Mutating a nanobody against a plant methyltransferase

The target is an S-adenosyl-L-methionine-dependent methyltransferase from a monocot plant (Liliopsida), possibly just one domain of the protein. The site combines a helical surface with the neighboring beta strands, and the binder is a 125-residue nanobody.

Target sequence: MVWSAENATQAYVRTLEAKNDSTSEPNVAEFISAMAAGNCSRLMIDVCENSAGPTTLALIAAAHQTGGRVICIVPTHDGLRASKATLGELASSVDLIVGDALTLFRSNVDVCSGMPDFVLVDCKMRWSENVFAAARQTMEDNGGKGVAVGYNAMRCHEIDRTELLPIGGGLRVTRVAEKTTRGRSKWVIKVDEYTGEEHVYRITAPRILGLGSDPI

Starting nanobody: QVQLVESGGGLVQTGGSLRLSCAASGRTFIIKSTGWFRQAPGKEREFVSSIILKYGSTFYANSVKGRFTISRDNAKNTVYLQMNSLKAEDTAVYYCAAAKNQLIGATEPDDWDYWGQGTQVTVSS

Predicted starting complex, target first:
């Protein structure tokens, strides 16, 4: 998978503008959007603790750049209704699944067909470690390449801290390796340069003025 | 707006078959999912089956799995429910529902945006 700085930059800007807040600073949503879009992700999944939120909006912005599909998994019907409210008109561009994420990944439900290549897991959710592991295993078993991202990861003391980025509530980033690649590509998201560690992301594309990139 | 019209209901004997149709009209391009619910006398409206129109992915309640088949004809804006091996327990008013979202596992009526008027299915022994 070839990194696309243009996709990353455009998704970053789109996510930032969607917040409609002049005091907004780059945060976890823009970083996630840039990672997903820069990775040219075709099937992206957000596993939510309760309902869709800023991370889901970030994937929608990324999908606008990549032409990819977004799936949002919520545990309850109340979560589904809250997600519709939060996403507003954008809800029509997302597959909304009510169900138990661990069961969905372990059963390899056809809903996730097309091999997900970017999976987010909210680490605040109960059993989040099992869900993260199951998502990663699904991507590996399908022979796919991709990225598994845990957000709100500072709350989980079981995480290998060499994989933890101190952005927002913490991001855990794990690449699903190509079978033959030892020197997996490194990329850094421009939002923050933390260390230059093996799992650090970067964004290199310039910002583009004139920002009305939404088609009519 | 979107209007949904069901047809194909009627009286059939146990073991028989019926095919229901749900024709959508109006701004049909906003519909992303279509589903079937049913309501037996004295019971709450319950989920039967649904389909995501873009992908053709189908979902079934356990009580009808293997006996009912949902399908679509996007060119006609119509969704079908083929009901085989009908039982007395299948007697109900069947409602077509549609949503502006691509829904999976959305088995509660409040998950759905548009509703038809219903068609009666009666299975006699």
């Amino acid at each position: 998978m070839v990194w696309s700085a243009e996709n990353a930059t455009q998704a970053y800007v789109r996510t930032l503008e969607a917040k409609n807040d002049s005091t907004s600073e780059p945060n976890v949503a823009e970083f996630i959007s840039a990672m997903a879009a820069g990775n040219c992700s075709r099937l992206m999944i957000d596993v939510c603790e309760n309902s869709a939120g800023p991370t889901t909006l970030a994937l929608i912005a990324a999908a606008h750049q990549t032409g990819g599909r977004v799936i949002c998994i919520v545990p309850t019907h109340d979560g589904l209704r809250a997600s519709k409210a939060t996403l507003g008109e954008l809800a029509s561009s997302v597959d909304l699944i009510v169900g138990d994420a661990l069961t969905l990944f372990r059963s390899n439900v056809d809903v996730c067909s097309g091999m997900p290549d970017f999976v987010l897991v909210d680490c605040k959710m109960r059993w989040s470690e099992n869900v993260f592991a199951a998502a990663r295993q699904t991507m590996e078993d399908n022979g796919g390449k991709g990225v598994a991202v845990g957000y709100n990861a500072m709350r989980c003391h079981e995480i290998d801290r060499t994989e933890l980025l101190p952005i927002g509530g913490g991001l855990r980033v794990t690449r699903v390796a190509e079978k033959t690649t030892r020197g997996r590509s490194k990329w850094v998201i421009k939002v923050d340069e933390y260390t230059g560690e093996e799992h650090v992301y970067r964004i290199t594309a310039p910002r583009i003025l004139g920002l009305g990139s939404d088609p009519i | 707006q979107v209007q949904l019209v069901e047809s194909g209901g009627g009286l059939v004997q146990t073991g028989g078959s019926l095919r229901l149709s749900c024709a959508a009209s109006g701004r049909t391009f906003i519909i992303k999912s279509t589903g079937w619910f049913r309501q037996a006398p004295g019971k709450e409206r319950e989920f039967v089956s649904s389909i995501i129109l873009k992908y053709g992915s189908t979902f079934y309640a356990n009580s009808v799995k293997g006996r009912f088949t949902i399908s679509r004809d996007n060119a006609k804006n119509t969704v079908y429910l083929q009901m085989n091996s009908l039982k007395a327990e299948d007697t109900a008013v069947y409602y077509c529902a549609a949503a502006k979202n691509q829904l999976i596992g959305a088995t509660e009526p409040d998950d759905w945006d548009y509703w038809g008027q219903g068609t009666q299915v009666t299975v006699s022994s």

Residues are numbered sequentially along each chain, without an antibody numbering scheme. The target's helical surface presents H77, L80, R81 and K84, and its strand from D95 to V98 offers backbone hydrogen bonds. The nanobody meets both through CDR3, while CDR2 reaches the target's R69.

Every structure and every effect on binding here is a computational prediction, not a measurement. Each trial mutates the best design so far, called the reference, which is initially the starting nanobody.

Trial 1 is E108->P in CDR3. The glutamate rests against the target's H77 and forms a salt bridge with R81. Predicted binding after the mutation is far weaker, and the reference stays. No reliable bound structure emerges, so there are no new contacts to inspect. Proline removes the charge and constrains the backbone, and either could be responsible.

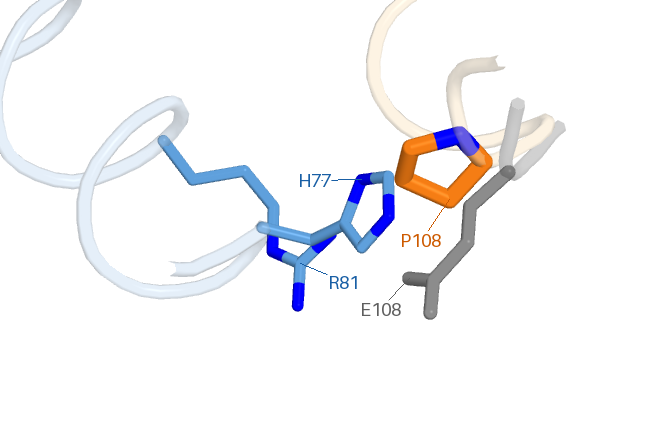
E108->P overlaid on the reference pose near target H77 and R81, with the old side chain gray, the new one orange and target residues blue. Throughout, dashed lines are the polar contacts of just the one model drawn; only those that persist from model to model count as bonds in the text.

Trial 2 is D111->V, also in CDR3. The aspartate hydrogen-bonds to the target's H77, touches L80, pairs with R81 and makes a backbone hydrogen bond to K84. With valine introduced, the computed verdict is no real change, and the reference stays. Valine keeps the backbone bond and lies against L80 and R81. Meanwhile the binder's D110 picks up a salt bridge to R81, and its T107 and E108 gain backbone bonds to H77, which may compensate for the lost aspartate.

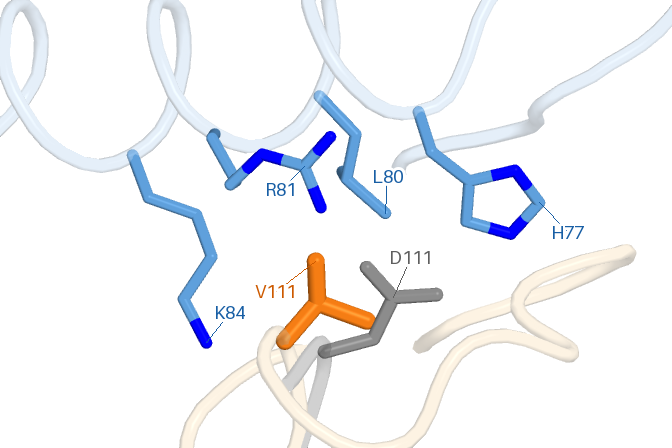
D111->V with target H77, L80, R81 and K84.

Trial 3 is G105->N + D111->V. The CDR3 glycine only grazes the target's H77 and V98, while the aspartate contacts H77, L80, R81 and K84 as before. Carrying both mutations, the nanobody is predicted to be a stronger binder, and it becomes the reference. N105 settles against V98, hydrogen-bonds to that residue's backbone and uses its own backbone to bond with H77. V111 sits as it did alone. Since valine by itself was neutral, the gain probably comes from asparagine linking strand and helix, though it may need the valine too.

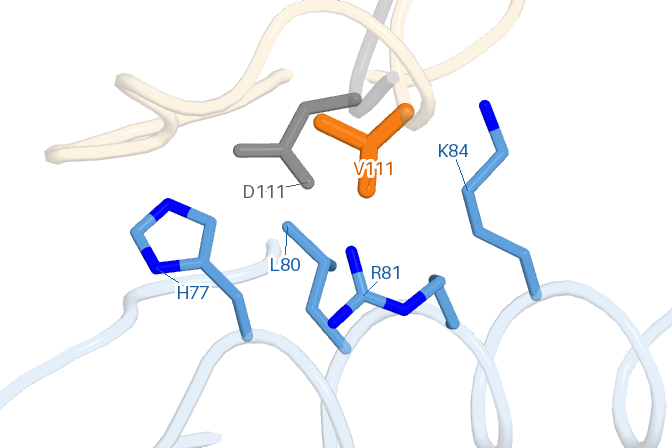
The D111->V part of the pair, with target H77, L80, R81 and K84.

Trial 4 is A99->D, at a CDR3 position with no lasting target contact. The variant is modelled as neither stronger nor weaker, and is not kept. The aspartate forms a salt bridge with the target's K84, but the binder's N101 loses its hydrogen bond to that lysine. The design may simply be exchanging one partner for another.

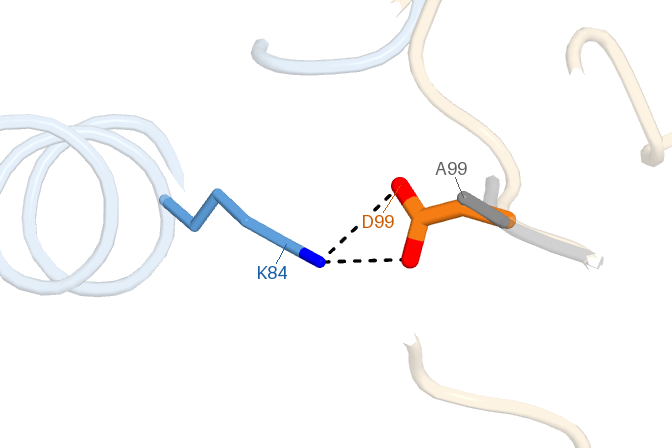
A99->D with target K84.

Trial 5 is V111->L. The valine lies against the target's L80 and R81, with its backbone bonded to K84. The mutation is predicted to disfavor binding, so valine stays. Leucine keeps those contacts and also reaches H77, but the binder's E108 loses its backbone bond to that histidine. Aspartate and valine are both compact, and the longer leucine may push the neighboring loop out of place.

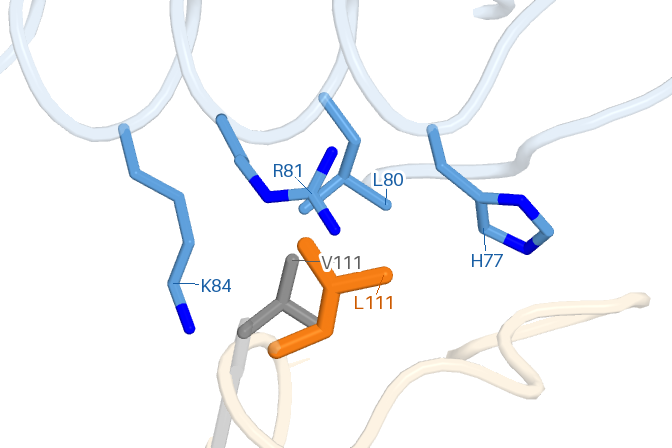
V111->L with target H77, L80, R81 and K84.

Trial 6 is E108->D. The glutamate now touches the target's H77, bonds to it through the backbone and pairs with R81. Against the reference, the variant is computed to be far worse, and it is dropped. Aspartate keeps the salt bridge and the H77 contact but loses the backbone bond. Charge alone is apparently insufficient: a shorter acid may reach R81 only by shifting the loop, although the contacts change little for so large a loss.

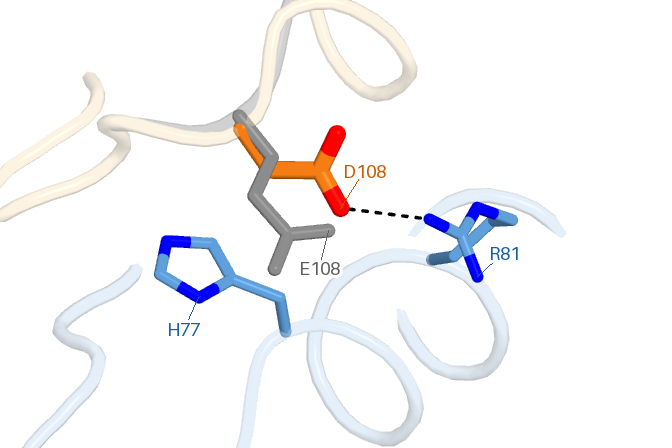
E108->D with target H77 and R81.

Trial 7 is D110->Y in CDR3, where the aspartate sits against the target's R81 and forms a salt bridge with it. Predicted binding after this mutation is much weaker, leaving the reference unchanged. The variant cannot be placed on the target with confidence. Losing the charge pair and adding a bulky ring are both plausible causes.

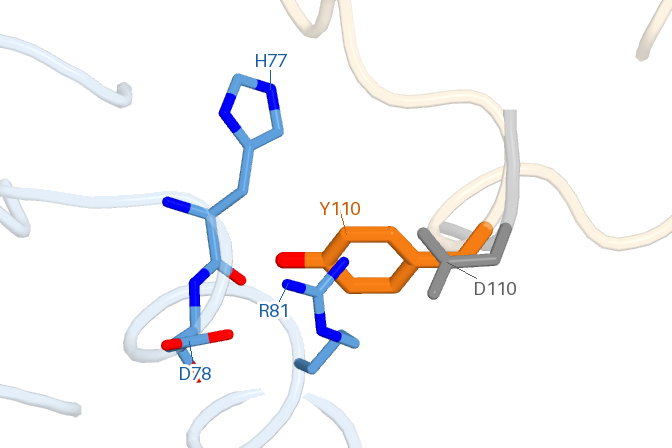
D110->Y overlaid on the reference pose, with target H77, D78 and R81.

Trial 8 is N101->W. This CDR3 asparagine hydrogen-bonds to the target's K84 and touches both K84 and L96. With tryptophan introduced, the predicted verdict is impairment, and the mutation is set aside. The ring contacts K84, A91 and L96, but the K84 hydrogen bond goes, as does the backbone bond between the binder's I104 and the target's V98. The side chain may be too large for the loop to sit comfortably along the strand.

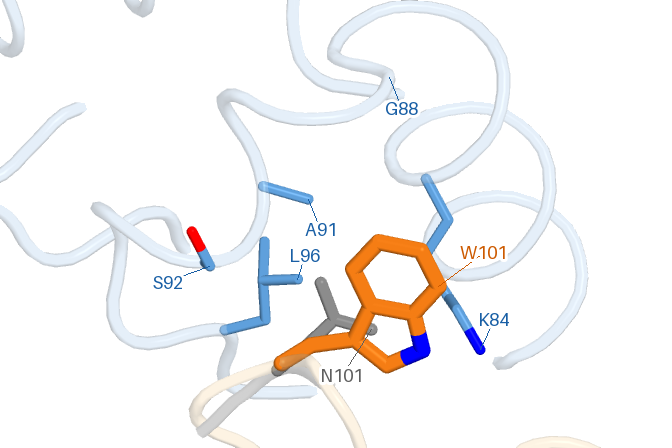
N101->W with target K84, G88, A91, S92 and L96.

Trial 9 is N105->D + V111->L. The asparagine bonds to the target's H77 and to the backbone of V98, while the valine contacts L80, R81 and K84. Carrying this pair, the nanobody is expected to bind far more weakly, and neither mutation is kept. The modelled pose is too uncertain to read. Leucine alone did less harm, so aspartate probably adds to the damage, perhaps because it cannot donate a side-chain hydrogen bond as asparagine can.

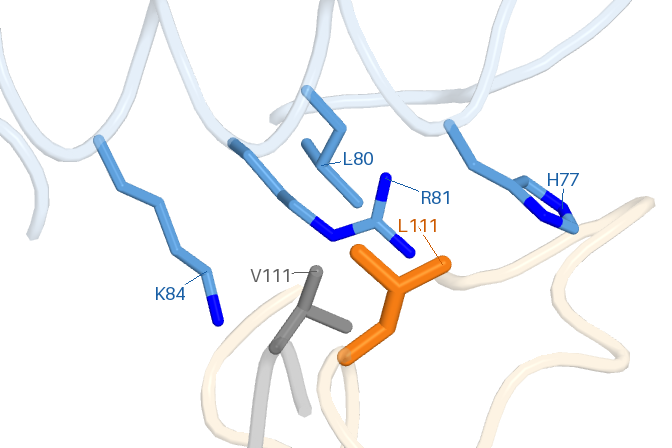
The V111->L part of the pair, with target H77, L80, R81 and K84.

Trial 10 is Q102->G in CDR3. The glutamine touches and hydrogen-bonds to the target's D95, while its backbone pairs with that of L96. The variant is the stronger predicted binder and becomes the reference. Glycine preserves the backbone pairing, and the binder's I52 now contacts D95, although its K32 loses touch with the target's S92. The main chain seems to be what matters here, and removing the side chain may let the loop fit the strand more easily.

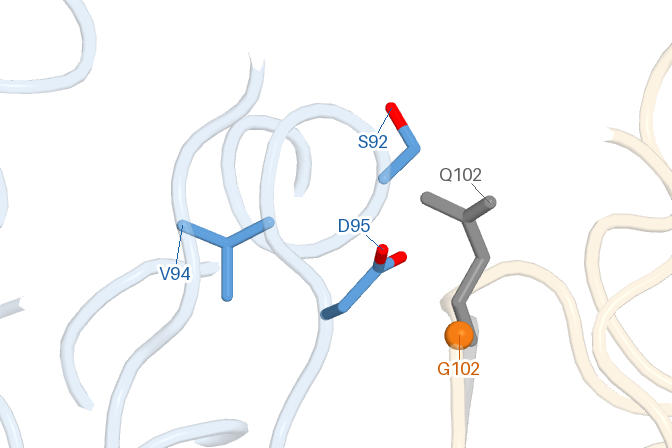
Q102->G with target S92, V94 and D95.

Trial 11 is Y55->I in CDR2, where the tyrosine lies against the target's R69. This mutation is computed to disfavor binding, so tyrosine stays. Isoleucine still touches R69, and the contacts offer no clear explanation. A short, branched, nonpolar side chain may suit this charged patch less well than a longer one with a polar tip.

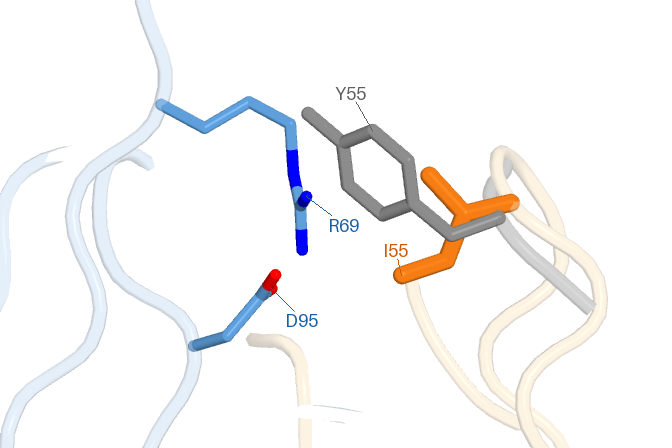
Y55->I with target R69 and D95.

Trial 12 is I30->D, at a CDR1 position that makes no consistent contact with the target. The prediction puts the variant about level with the reference, which stays. Aspartate finds no partner either, which probably explains why such a different side chain matters so little.

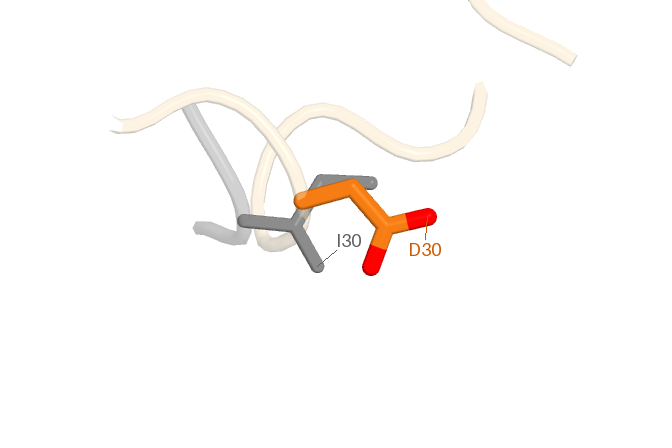
I30->D, with no target residue near enough to draw.

Trial 13 is N101->P. In the current reference, the asparagine only brushes the target's K84, A91, S92, V94 and L96. Predicted binding after the mutation is stronger, and this variant becomes the reference. Proline nestles against K84, A91 and L96. The binder's K100 gains a salt bridge to the target's E89, and both K100 and K32 touch S92. Some contacts go, including the I104 backbone bond to V98, so losing that bond cannot by itself explain the tryptophan result. A compact, rigid ring probably fills this spot and shapes the loop better than a large one.

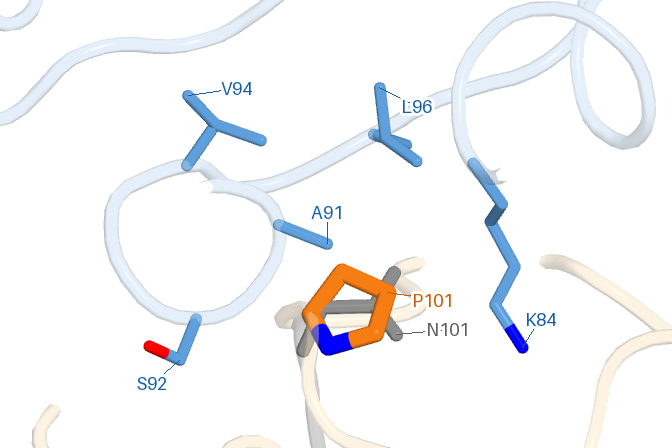
N101->P with target K84, A91, S92, V94 and L96.

Trial 14 is Y55->R, replacing the tyrosine that rests against the target's R69. With arginine introduced, the computed verdict is essentially no change, and tyrosine is retained. Arginine keeps the R69 contact and forms salt bridges with the target's D95 and D110, while the binder's I104 loses contact with L96. Repulsion from the like-charged R69 may offset the new attractions.

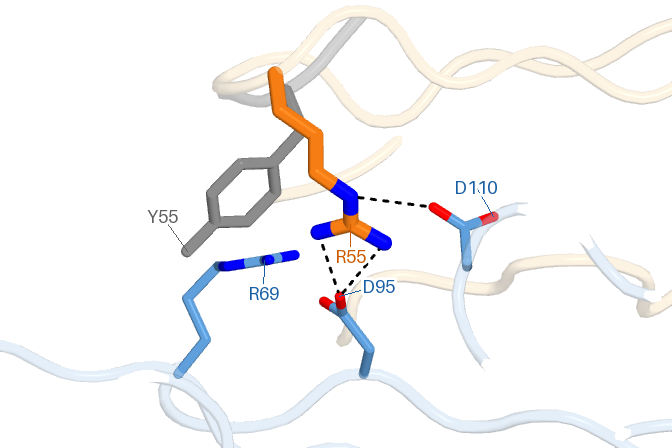
Y55->R with the target's R69, D95 and D110.

Trial 15 is D113->Y, at a CDR3 aspartate that forms a salt bridge with the target's K84. Carrying tyrosine, the nanobody is predicted to be a far weaker binder, and the reference stands. No dependable pose is found. As at the binder's position 110, the cause could be the lost charge, the added bulk or both.

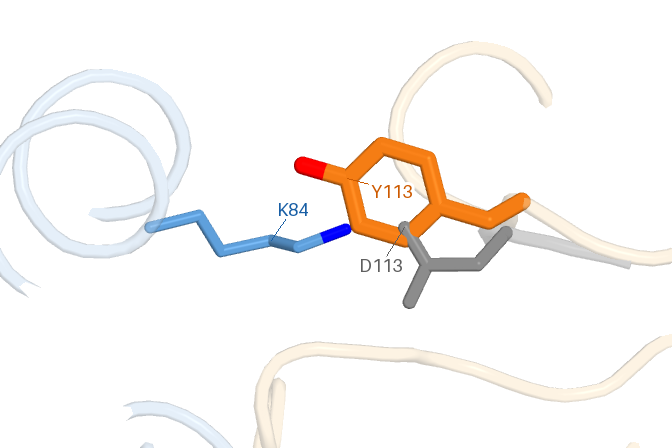
D113->Y overlaid on the reference pose, with target K84.

The best design overall comes from trial 13 and carries N101->P + Q102->G + G105->N + D111->V. Its interface is confidently modelled, and its predicted binding is far better than that of the starting nanobody.

Final nanobody: QVQLVESGGGLVQTGGSLRLSCAASGRTFIIKSTGWFRQAPGKEREFVSSIILKYGSTFYANSVKGRFTISRDNAKNTVYLQMNSLKAEDTAVYYCAAAKPGLINATEPDVWDYWGQGTQVTVSS

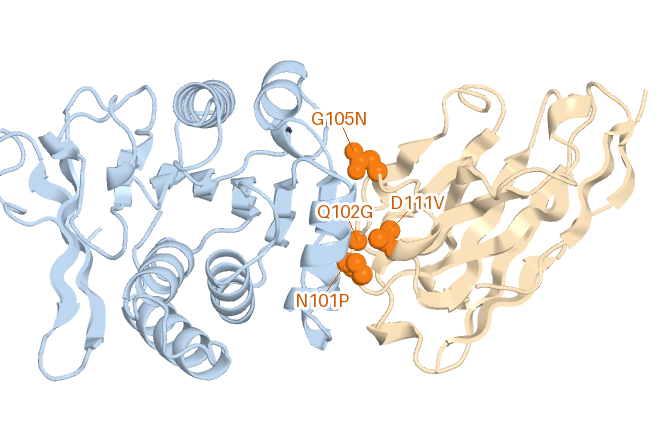
The final complex, with the target pale blue, the binder pale orange and side chains that differ from the start as orange spheres.

The predictions favor a CDR3 that lies closely along the target's strand. That means a compact proline at binder position 101, glycine at 102 for backbone pairing, and asparagine at 105 to bond with the backbone of V98. The binder's L103 and I104, never varied here, supply nonpolar contact with L80, L96 and I97.

Toward the helix, the predictions favor keeping the binder's E108 against H77, D110 paired with R81 and D113 paired with K84, with a compact residue such as valine at 111. Facing R69, position 55 does comparably with tyrosine or arginine. The changes to avoid are proline or a shorter acid at 108, tyrosine at 110 or 113, tryptophan at 101, leucine at 111, isoleucine at 55 and probably aspartate at 105. New salt bridges from positions 99 and 55 bring no predicted gain, so fit appears to count for more than extra charge pairs.